The target is a YbjN domain-containing protein from an unclassified Streptomyces.

Target sequence: MATFSDTWRQLLHDYAREKDYRYQVSGDTRLLQFSVDNPGRDSVTLLVADIGEMVHFSMTDSGFIPKDKVPLAVAAVNQYNQEHLLPKAYVYENDSGQSDLHGGWTLPGVLEVTPAQFSEIMDWALSVCLELFDWLHEHYGL

Starting binder: ESIVRSARGREYRLRNPDLDPDDVLPSPELLDENVFVLNPDSTSPQSKFLRRLARDFYRRYRGDFRDR

This is the structural model for those sequences.
């Protein structure tokens, strides 16, 4: 019996092949880059990694939040989370003090996921994360 | 070009860009023309950003998940 922890890399590979997407690998993380026509940004990056018993998806912007806008971004994602169930909207500050915007999604590794279910999950996760970024731009200029 | 549609009916166009050959290496394990490894020696700002992003992504959840 194959679980999502064992199959997610192949499922992602098959999804990318079906969509004719190129993706990059860096250690345990896979990255898909997209250019987008949304106001406020030209590109996004989707990261997918096994984080110990779970597979996490996160879409982020093409760069870091300007330092003077970080408090605004924190308030914005908090408001989004109060008004929406998904995705997990957050600002992440790295070890160098740089912050970026994320929409995150996590699935338990113990699931059994079919290729068809995986494709639906991916398309849905992309759409909800893009909707988050669209909302942030529309309401906060982010 | 792909289109994804939100529950609210908004459509988002997604294009998967061509990769800068200096930023990536072929993936020896998958032997697929669409799969690449981030080039650890690239000095381009985009490549540095992506490598930093991947490292931060892994480090972030390693401690958070396993320390609970």
């Amino acid at each position: 019996m194959a679980t999502f922890s064992d199959t997610w890399r192949q499922l992602l590979h098959d999804y990318a092949r079906e969509k004719d997407y190129r993706y990059q690998v860096s250690g345990d993380t896979r990255l898909l880059q997209f250019s987008v026509d949304n106001p406020g940004r030209d590109s996004v990056t989707l990261l997918v990694a096994d984080i110990g018993e779970m597979v996490h998806f996160s879409m982020t912007d093409s760069g870091f939040i300007p330092k003077d806008k970080v408090p605004l971004a924190v308030a914005a994602v908090n408001q989004y989370n109060q008004e929406h169930l998904l995705p997990k909207a957050y600002v992440y500050e790295n070890d160098s003090g740089q912050s970026d915007l994320h929409g995150g999604w996590t699935l338990p590794g113990v699931l059994e996921v079919t290729p068809a279910q995986f494709s639906e999950i991916m398309d849905w996760a992309l759409s909800v994360c893009l909707e988050l970024f669209d909302w942030l731009h529309e309401h906060y200029g982010l | 070009e792909s289109i994804v549609r939100s529950a609210r009916g908004r459509e988002y166009r997604l294009r998967n860009p061509d990769l800068d050959p200096d930023d990536v290496l072929p993936s020896p394990e998958l032997l697929d023309e669409n799969v690449f490894v981030l080039n650890p020696d690239s000095t381009s700002p985009q490549s540095k950003f992506l490598r930093r992003l991947a490292r931060d992504f892994y480090r972030r959840y390693r401690g958070d998940f396993r320390d609970r």

Nothing here was measured in a lab; the structures and outcomes are all computer predictions.

## Round 1: D32→N and L38→M

The binder's loop residue D32 hydrogen-bonded to target H13 and formed a salt bridge with target R17. L38, on the binder's third strand, lay against target Q24 and S26, its backbone paired with V25.

Together, the mutations left predicted binding about the same, so the starting design remained the parent sequence. Neutral N32 kept the hydrogen bond but lost the salt bridge, while M38 also reached target L31. Either the changes offset each other or neither mattered much.

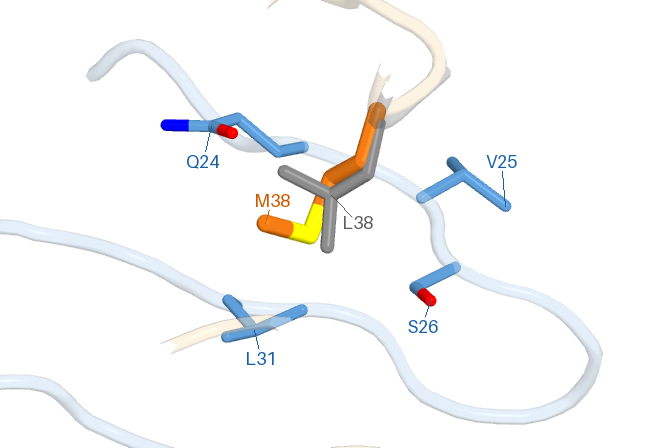
L38→M beside target Q24, V25, S26 and L31, with the old side chain gray, the new one orange and target residues blue. In every panel, a dashed line is a polar contact in that particular model; only those that persist from model to model count as bonds in the text.

## Round 2: Y12→W and F36→R

Y12, on the binder's second strand, touched target N38, L130 and E131 and hydrogen-bonded to D134. F36, on the third, rested against target R22 and paired its backbone with Y23 and V25.

When these mutations entered the parent sequence, predicted binding declined sharply, and the binder could not be placed reliably. Tryptophan may have been too bulky, or arginine repelled by target R22.

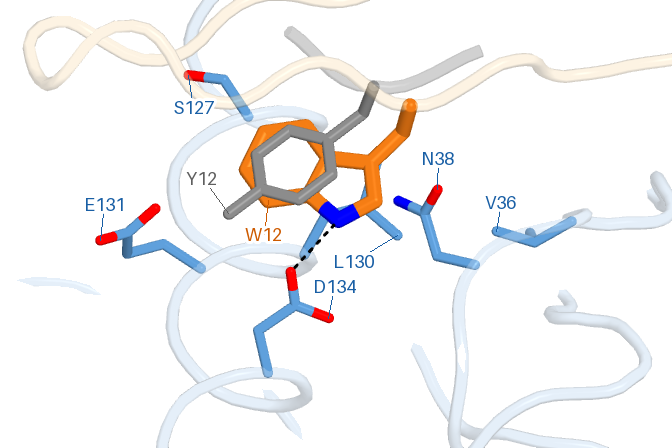
Y12→W near target N38, L130, E131 and D134.

## Round 3: Y12→I

This round replaced the same tyrosine, which lay across target L130 and E131, with a smaller, branched side chain.

In the computational screen, binding was essentially unchanged, and the parent sequence stayed. I12 touched only target L130, but the backbones of binder R5 and A7 gained hydrogen bonds to target S127 and E131. The tyrosine's bond to D134 thus seemed dispensable.

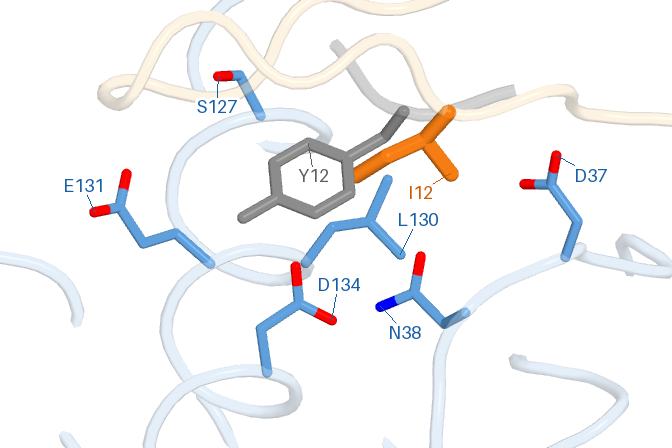
Y12→I near target N38, L130, E131 and D134.

## Round 4: Q46→N

Q46, on the binder's helix, only grazed target Q33.

From what the model said, Q46→N likely enhanced binding, and it was carried forward. N46 hydrogen-bonded to target Q33. Asparagine offers the same amide on a shorter, less flexible side chain, which probably positioned it better.

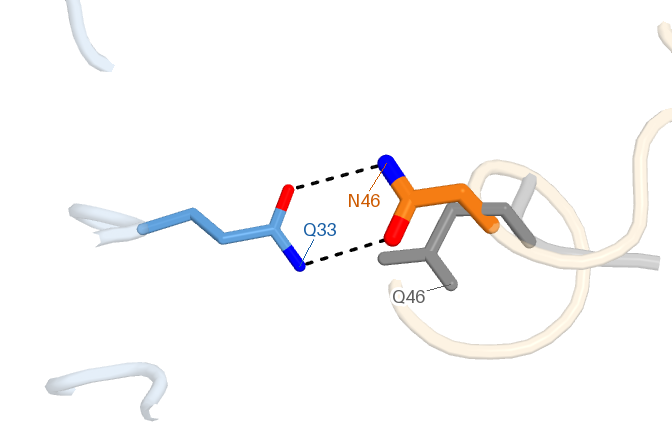
Q46→N beside target Q33.

## Round 5: V37→E and F57→Y

V37, on the binder's third strand, brushed target V25. F57, on the helix, sat among target T29, L47, A49, I51 and H56.

Think of this pair as a large downgrade to predicted binding. No trustworthy complex emerged. Both mutations added polarity, and burying either a hydroxyl or a charge could have been costly.

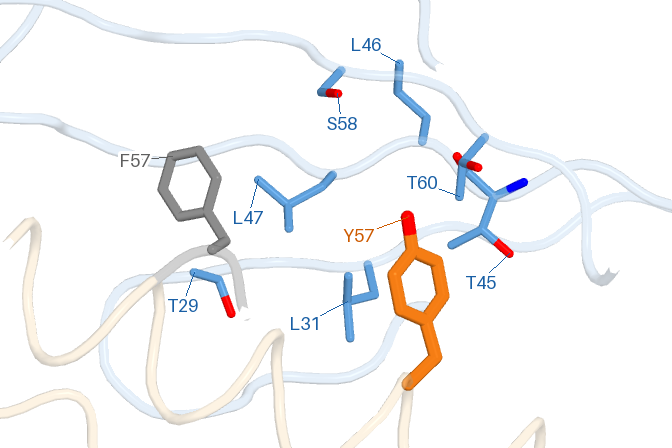
F57→Y laid onto the earlier design's pose, near target T29, L31, L47 and S58.

## Round 6: N46→Y and R60→K

On the binder's helix, N46 bonded to target Q33, while R60 hydrogen-bonded to target Y90 and leaned on Y92.

Versus the parent sequence, this variant was predicted to bind far worse. Y46 found no stable partner, and K60 left the tyrosines for salt bridges with target D61 and D100. Binder L38 also lost its backbone pairing with target V25. The new salt bridges apparently could not make up for those losses.

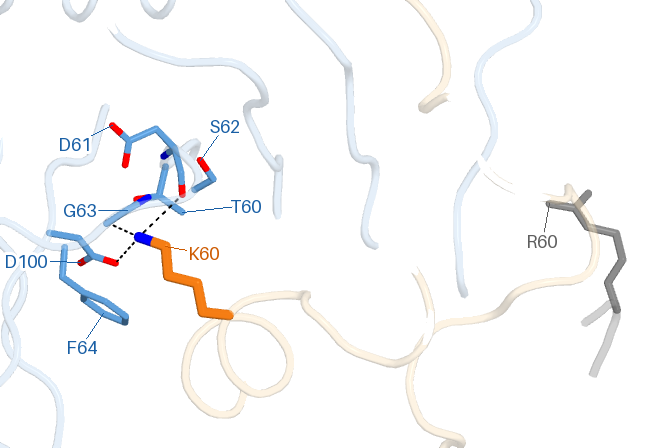
R60→K near target D61, S62, F64 and D100, with the old binder laid onto the new pose.

## Round 7: F36→S

Binder F36 set its ring against target R22 while its backbone paired with Y23 and V25.

In summary, predicted binding went steeply downward, with no dependable placement of the binder. Serine can make the same backbone bonds, so this particular sequence may have relied on the ring's packing.

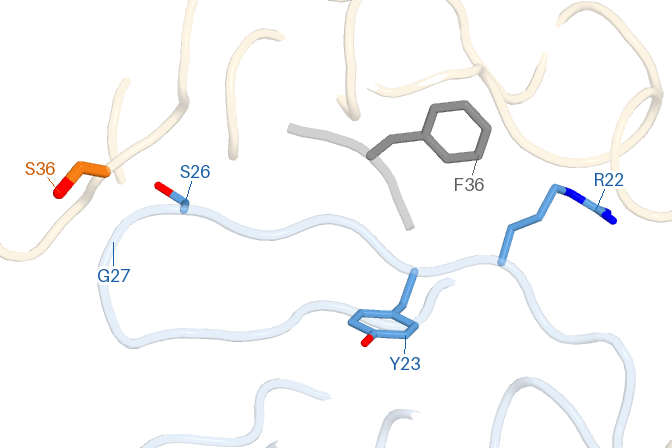
F36→S laid onto the earlier design's pose, near target R22 and Y23.

## Round 8: V4→L and N16→Q

V4, on the binder's first strand, touched D123, L126 and S127 on a target helix. Loop residue N16 nestled against target Y21, R22 and F34, hydrogen-bonding to the backbones of R22 and Q33.

When both mutations were introduced, predicted binding improved, giving a new parent sequence. L4 and Q16 kept the same neighbors, and binder F57 gained contact with target V48 and S58. The longer side chains may have fitted more snugly, though neither could be credited alone.

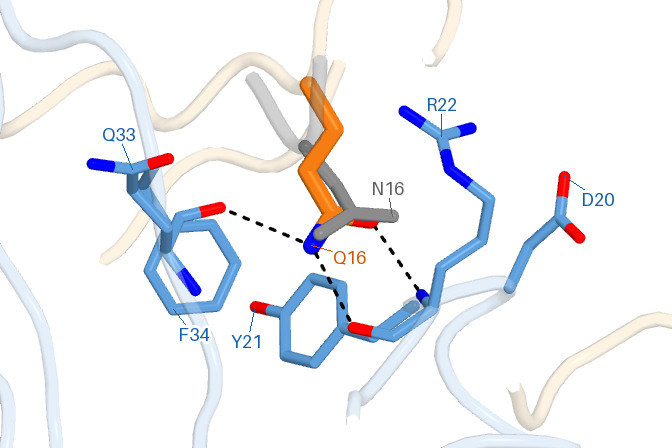
N16→Q among target Y21, R22, Q33 and F34.

## Round 9: Q16→N and N46→Q

These mutations restored two starting residues. Binder Q16 had bonded to the backbones of target R22 and Q33, and N46 to Q33.

The screen predicted much weaker binding. The binder shifted, N16 lost target Q33 and F34, and Q46 made no lasting contact. Only L4 now differed from the start, suggesting that the earlier gains needed at least one of the two amide swaps.

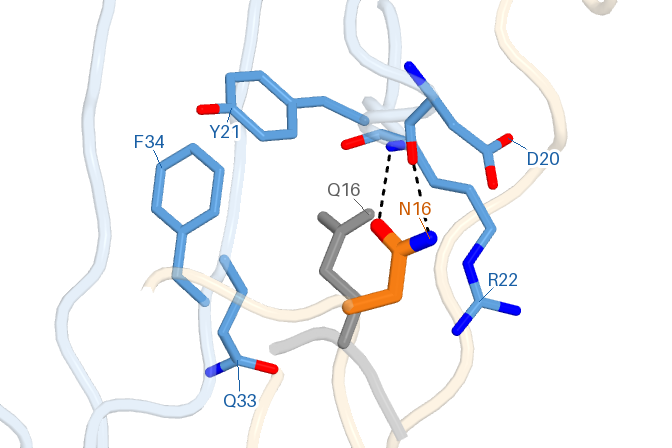
Q16→N near target D20, Y21, R22, Q33 and F34.

## Round 10: D56→L and Y61→F

On the binder's helix, D56 hydrogen-bonded to target N94. Y61 touched target I51 and hydrogen-bonded to H56.

According to the model, the pair likely diminished binding, and it was dropped. L56 lay against target Y92 and N94, with a backbone bond to Y92, while F61 kept only I51. Losing the side-chain hydrogen bonds was a plausible cause.

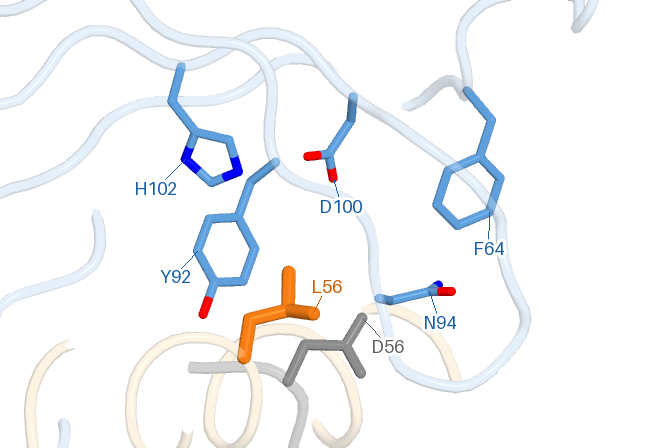
D56→L near target Y92, N94, D100 and H102.

## Round 11: R8→S, R10→N, F36→S and F49→M

The binder's loop residue R8 touched target E131, and strand residue R10 formed salt bridges with D134 and E138. F36 rested on target R22, and helix residue F49 on target S62.

This set amounted to a predicted upgrade, and all four mutations were kept. S8 hydrogen-bonded to target E131, N10 gave up the salt bridges, S36 preserved the backbone pairing, and M49 stayed against target S62. Binder L30 and V35 gained contact with target H13.

F36→S had been very damaging alone, so its effect evidently depended on the surrounding sequence. The contacts did not reveal which change made the difference.

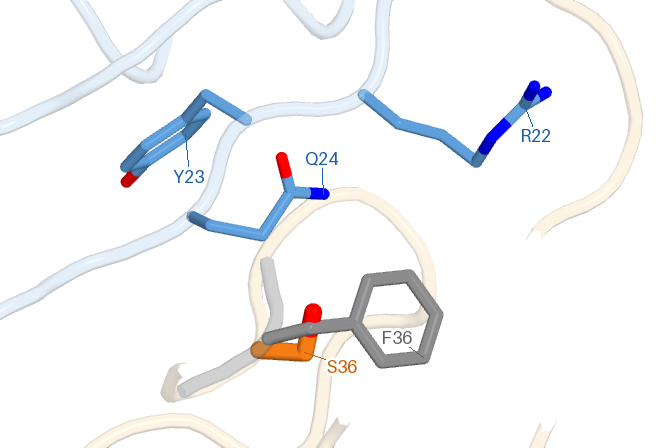
F36→S beside target R22, Y23 and Q24.

## Round 12: V35→P and M49→F

V35, on the binder's third strand, touched target H13 and Y23, while M49 met target S62.

Against the parent sequence, predicted binding was far worse. The binder docked differently, with P35 out of steady contact and F49 against target Y90 and Y92. Earlier parents had tolerated F49, so suspicion fell on proline, which lacks a backbone NH and often disrupts strands.

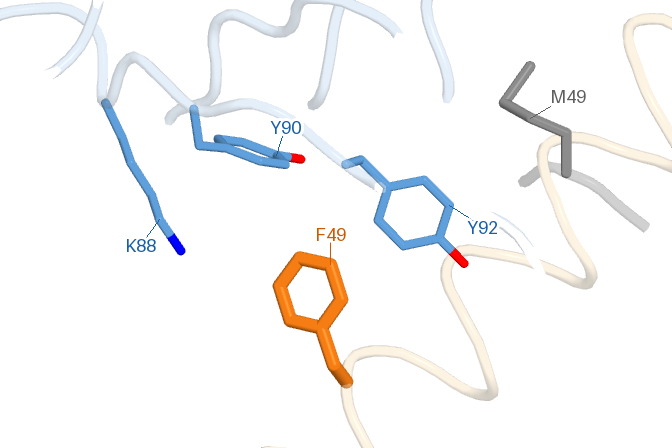
M49→F near target K88, Y90 and Y92, with the old binder laid onto the new pose.

## Round 13: N10→R and L31→D

Binder N10 only skimmed target E131, and the binder's loop residue L31 had no consistent target contact.

The predicted direction was strongly downward. R10 regained a salt bridge with target D134, but the binder sat differently and D31 found no partner. The contacts did not explain the drop; perhaps leucine had supported the binder's own fold.

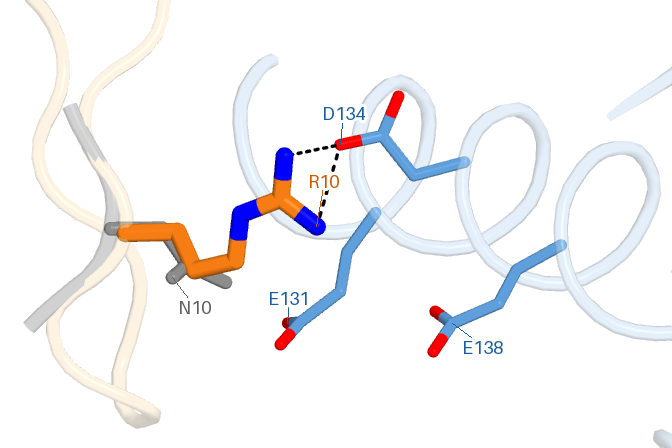
N10→R near target E131, D134 and E138.

## Round 14: L14→W, D32→R, L38→K and R59→K

Binder strand residues L14 and L38 touched target F34 and the Q24–S26 stretch, respectively. D32 formed a salt bridge with target R17, and helix residue R59 with target D95.

With these four introduced, predicted binding fell sharply, and the model could not settle on a complex. Charge repulsion between binder R32 and target R17, or crowding by tryptophan, could have contributed.

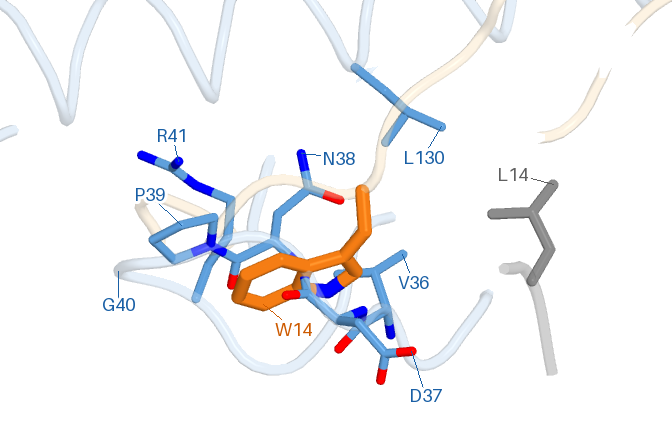
L14→W laid onto the earlier design's pose, near target V36, D37, N38 and L130.

## Round 15: N10→R and F57→T

Binder N10 lay at the fringe of target E131, while F57 covered target T29, L47, V48, A49, H56 and S58.

The screen predicted a large loss of binding. The binder took a different position, with R10 bridging to target D134 and E138 and T57 making only glancing contacts. Threonine was probably too small and polar to replace the ring, although R10, shared with round 13, could not be cleared.

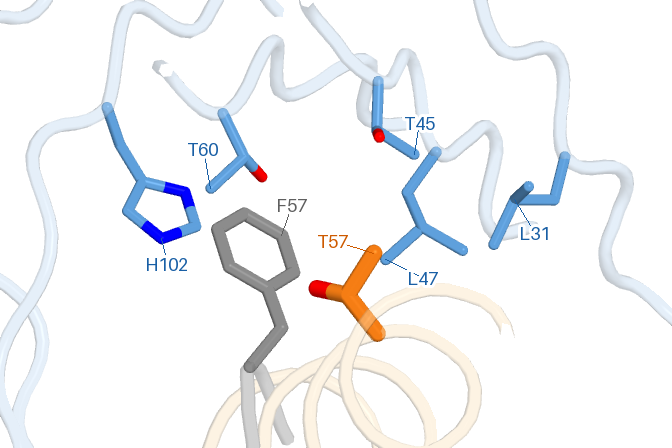
F57→T near target L31, T45, L47, T60 and H102, with the old binder laid onto the new pose.

## Round 16: S8→A, Q16→E, V35→I and S36→T

Binder S8 bonded to target E131, and Q16 to the backbones of target R22 and Q33. V35 touched target H13 and Y23, and S36 paired with Y23 and V25.

By the model's account, these mutations likely weakened binding greatly, leaving no credible arrangement of the two proteins. Glutamate cannot donate hydrogen bonds to backbone carbonyls as glutamine can, which offered one possible explanation among the four changes.

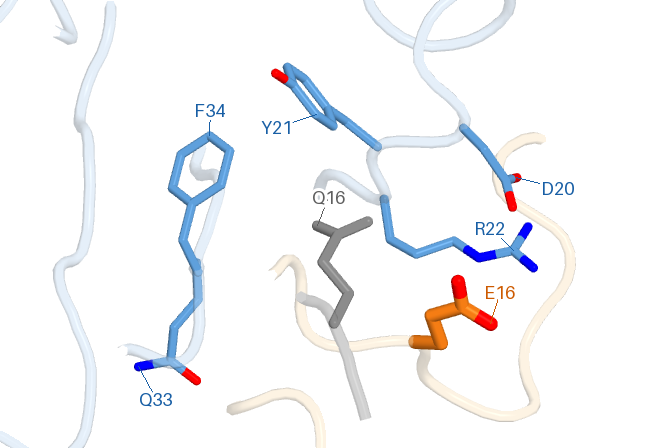
Q16→E near target D20, Y21, R22, Q33 and F34.

## What this target wants

The best design came from round 11 and carried V4→L, R8→S, R10→N, N16→Q, F36→S, Q46→N and F49→M. It was predicted, with a confidently modelled interface, to bind far better than the start.

Final binder: ESILRSASGNEYRLRQPDLDPDDVLPSPELLDENVSVLNPDSTSPNSKMLRRLARDFYRRYRGDFRDR

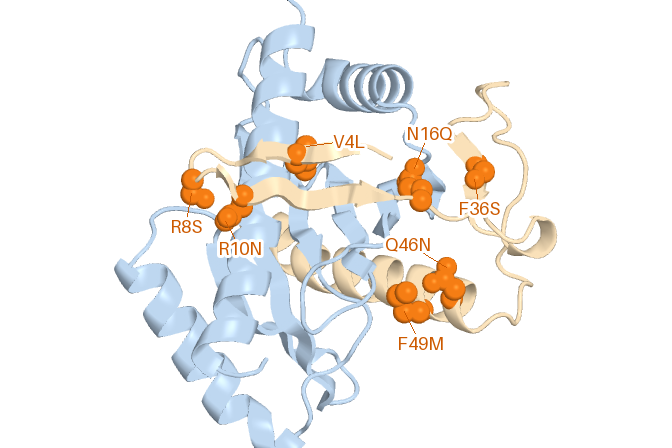
The final complex, with the target pale blue, the binder pale orange and side chains that differ from the start as orange spheres.

The predictions favor a binder that pairs backbone to backbone with the target's strands: binder positions 34, 36 and 38 with target Y23 and V25, and position 15 with target S35. On the binder's helix, they favor nonpolar L50, L53 and F57 against the sheet around target L31, L47 and A49. Binder L4 and a sizable side chain at 12, tyrosine or isoleucine, cover the target helix around L126 and L130.

Among the binder's polar positions, the clearest preference is asparagine at 46, facing target Q33. The best design also has glutamine at 16 and hydrogen-bonding D56, R60 and Y61, though these were only changed alongside other residues. Extra salt bridges did not reliably help.

Changes to avoid, on the evidence of combined mutations, are proline at 35, polar replacements for F57, tryptophan at 12 or 14, an acid at 16, and arginine at 32 or 36 facing the target's own arginines. Serine at 36 is favored only in the company of the other round 11 mutations.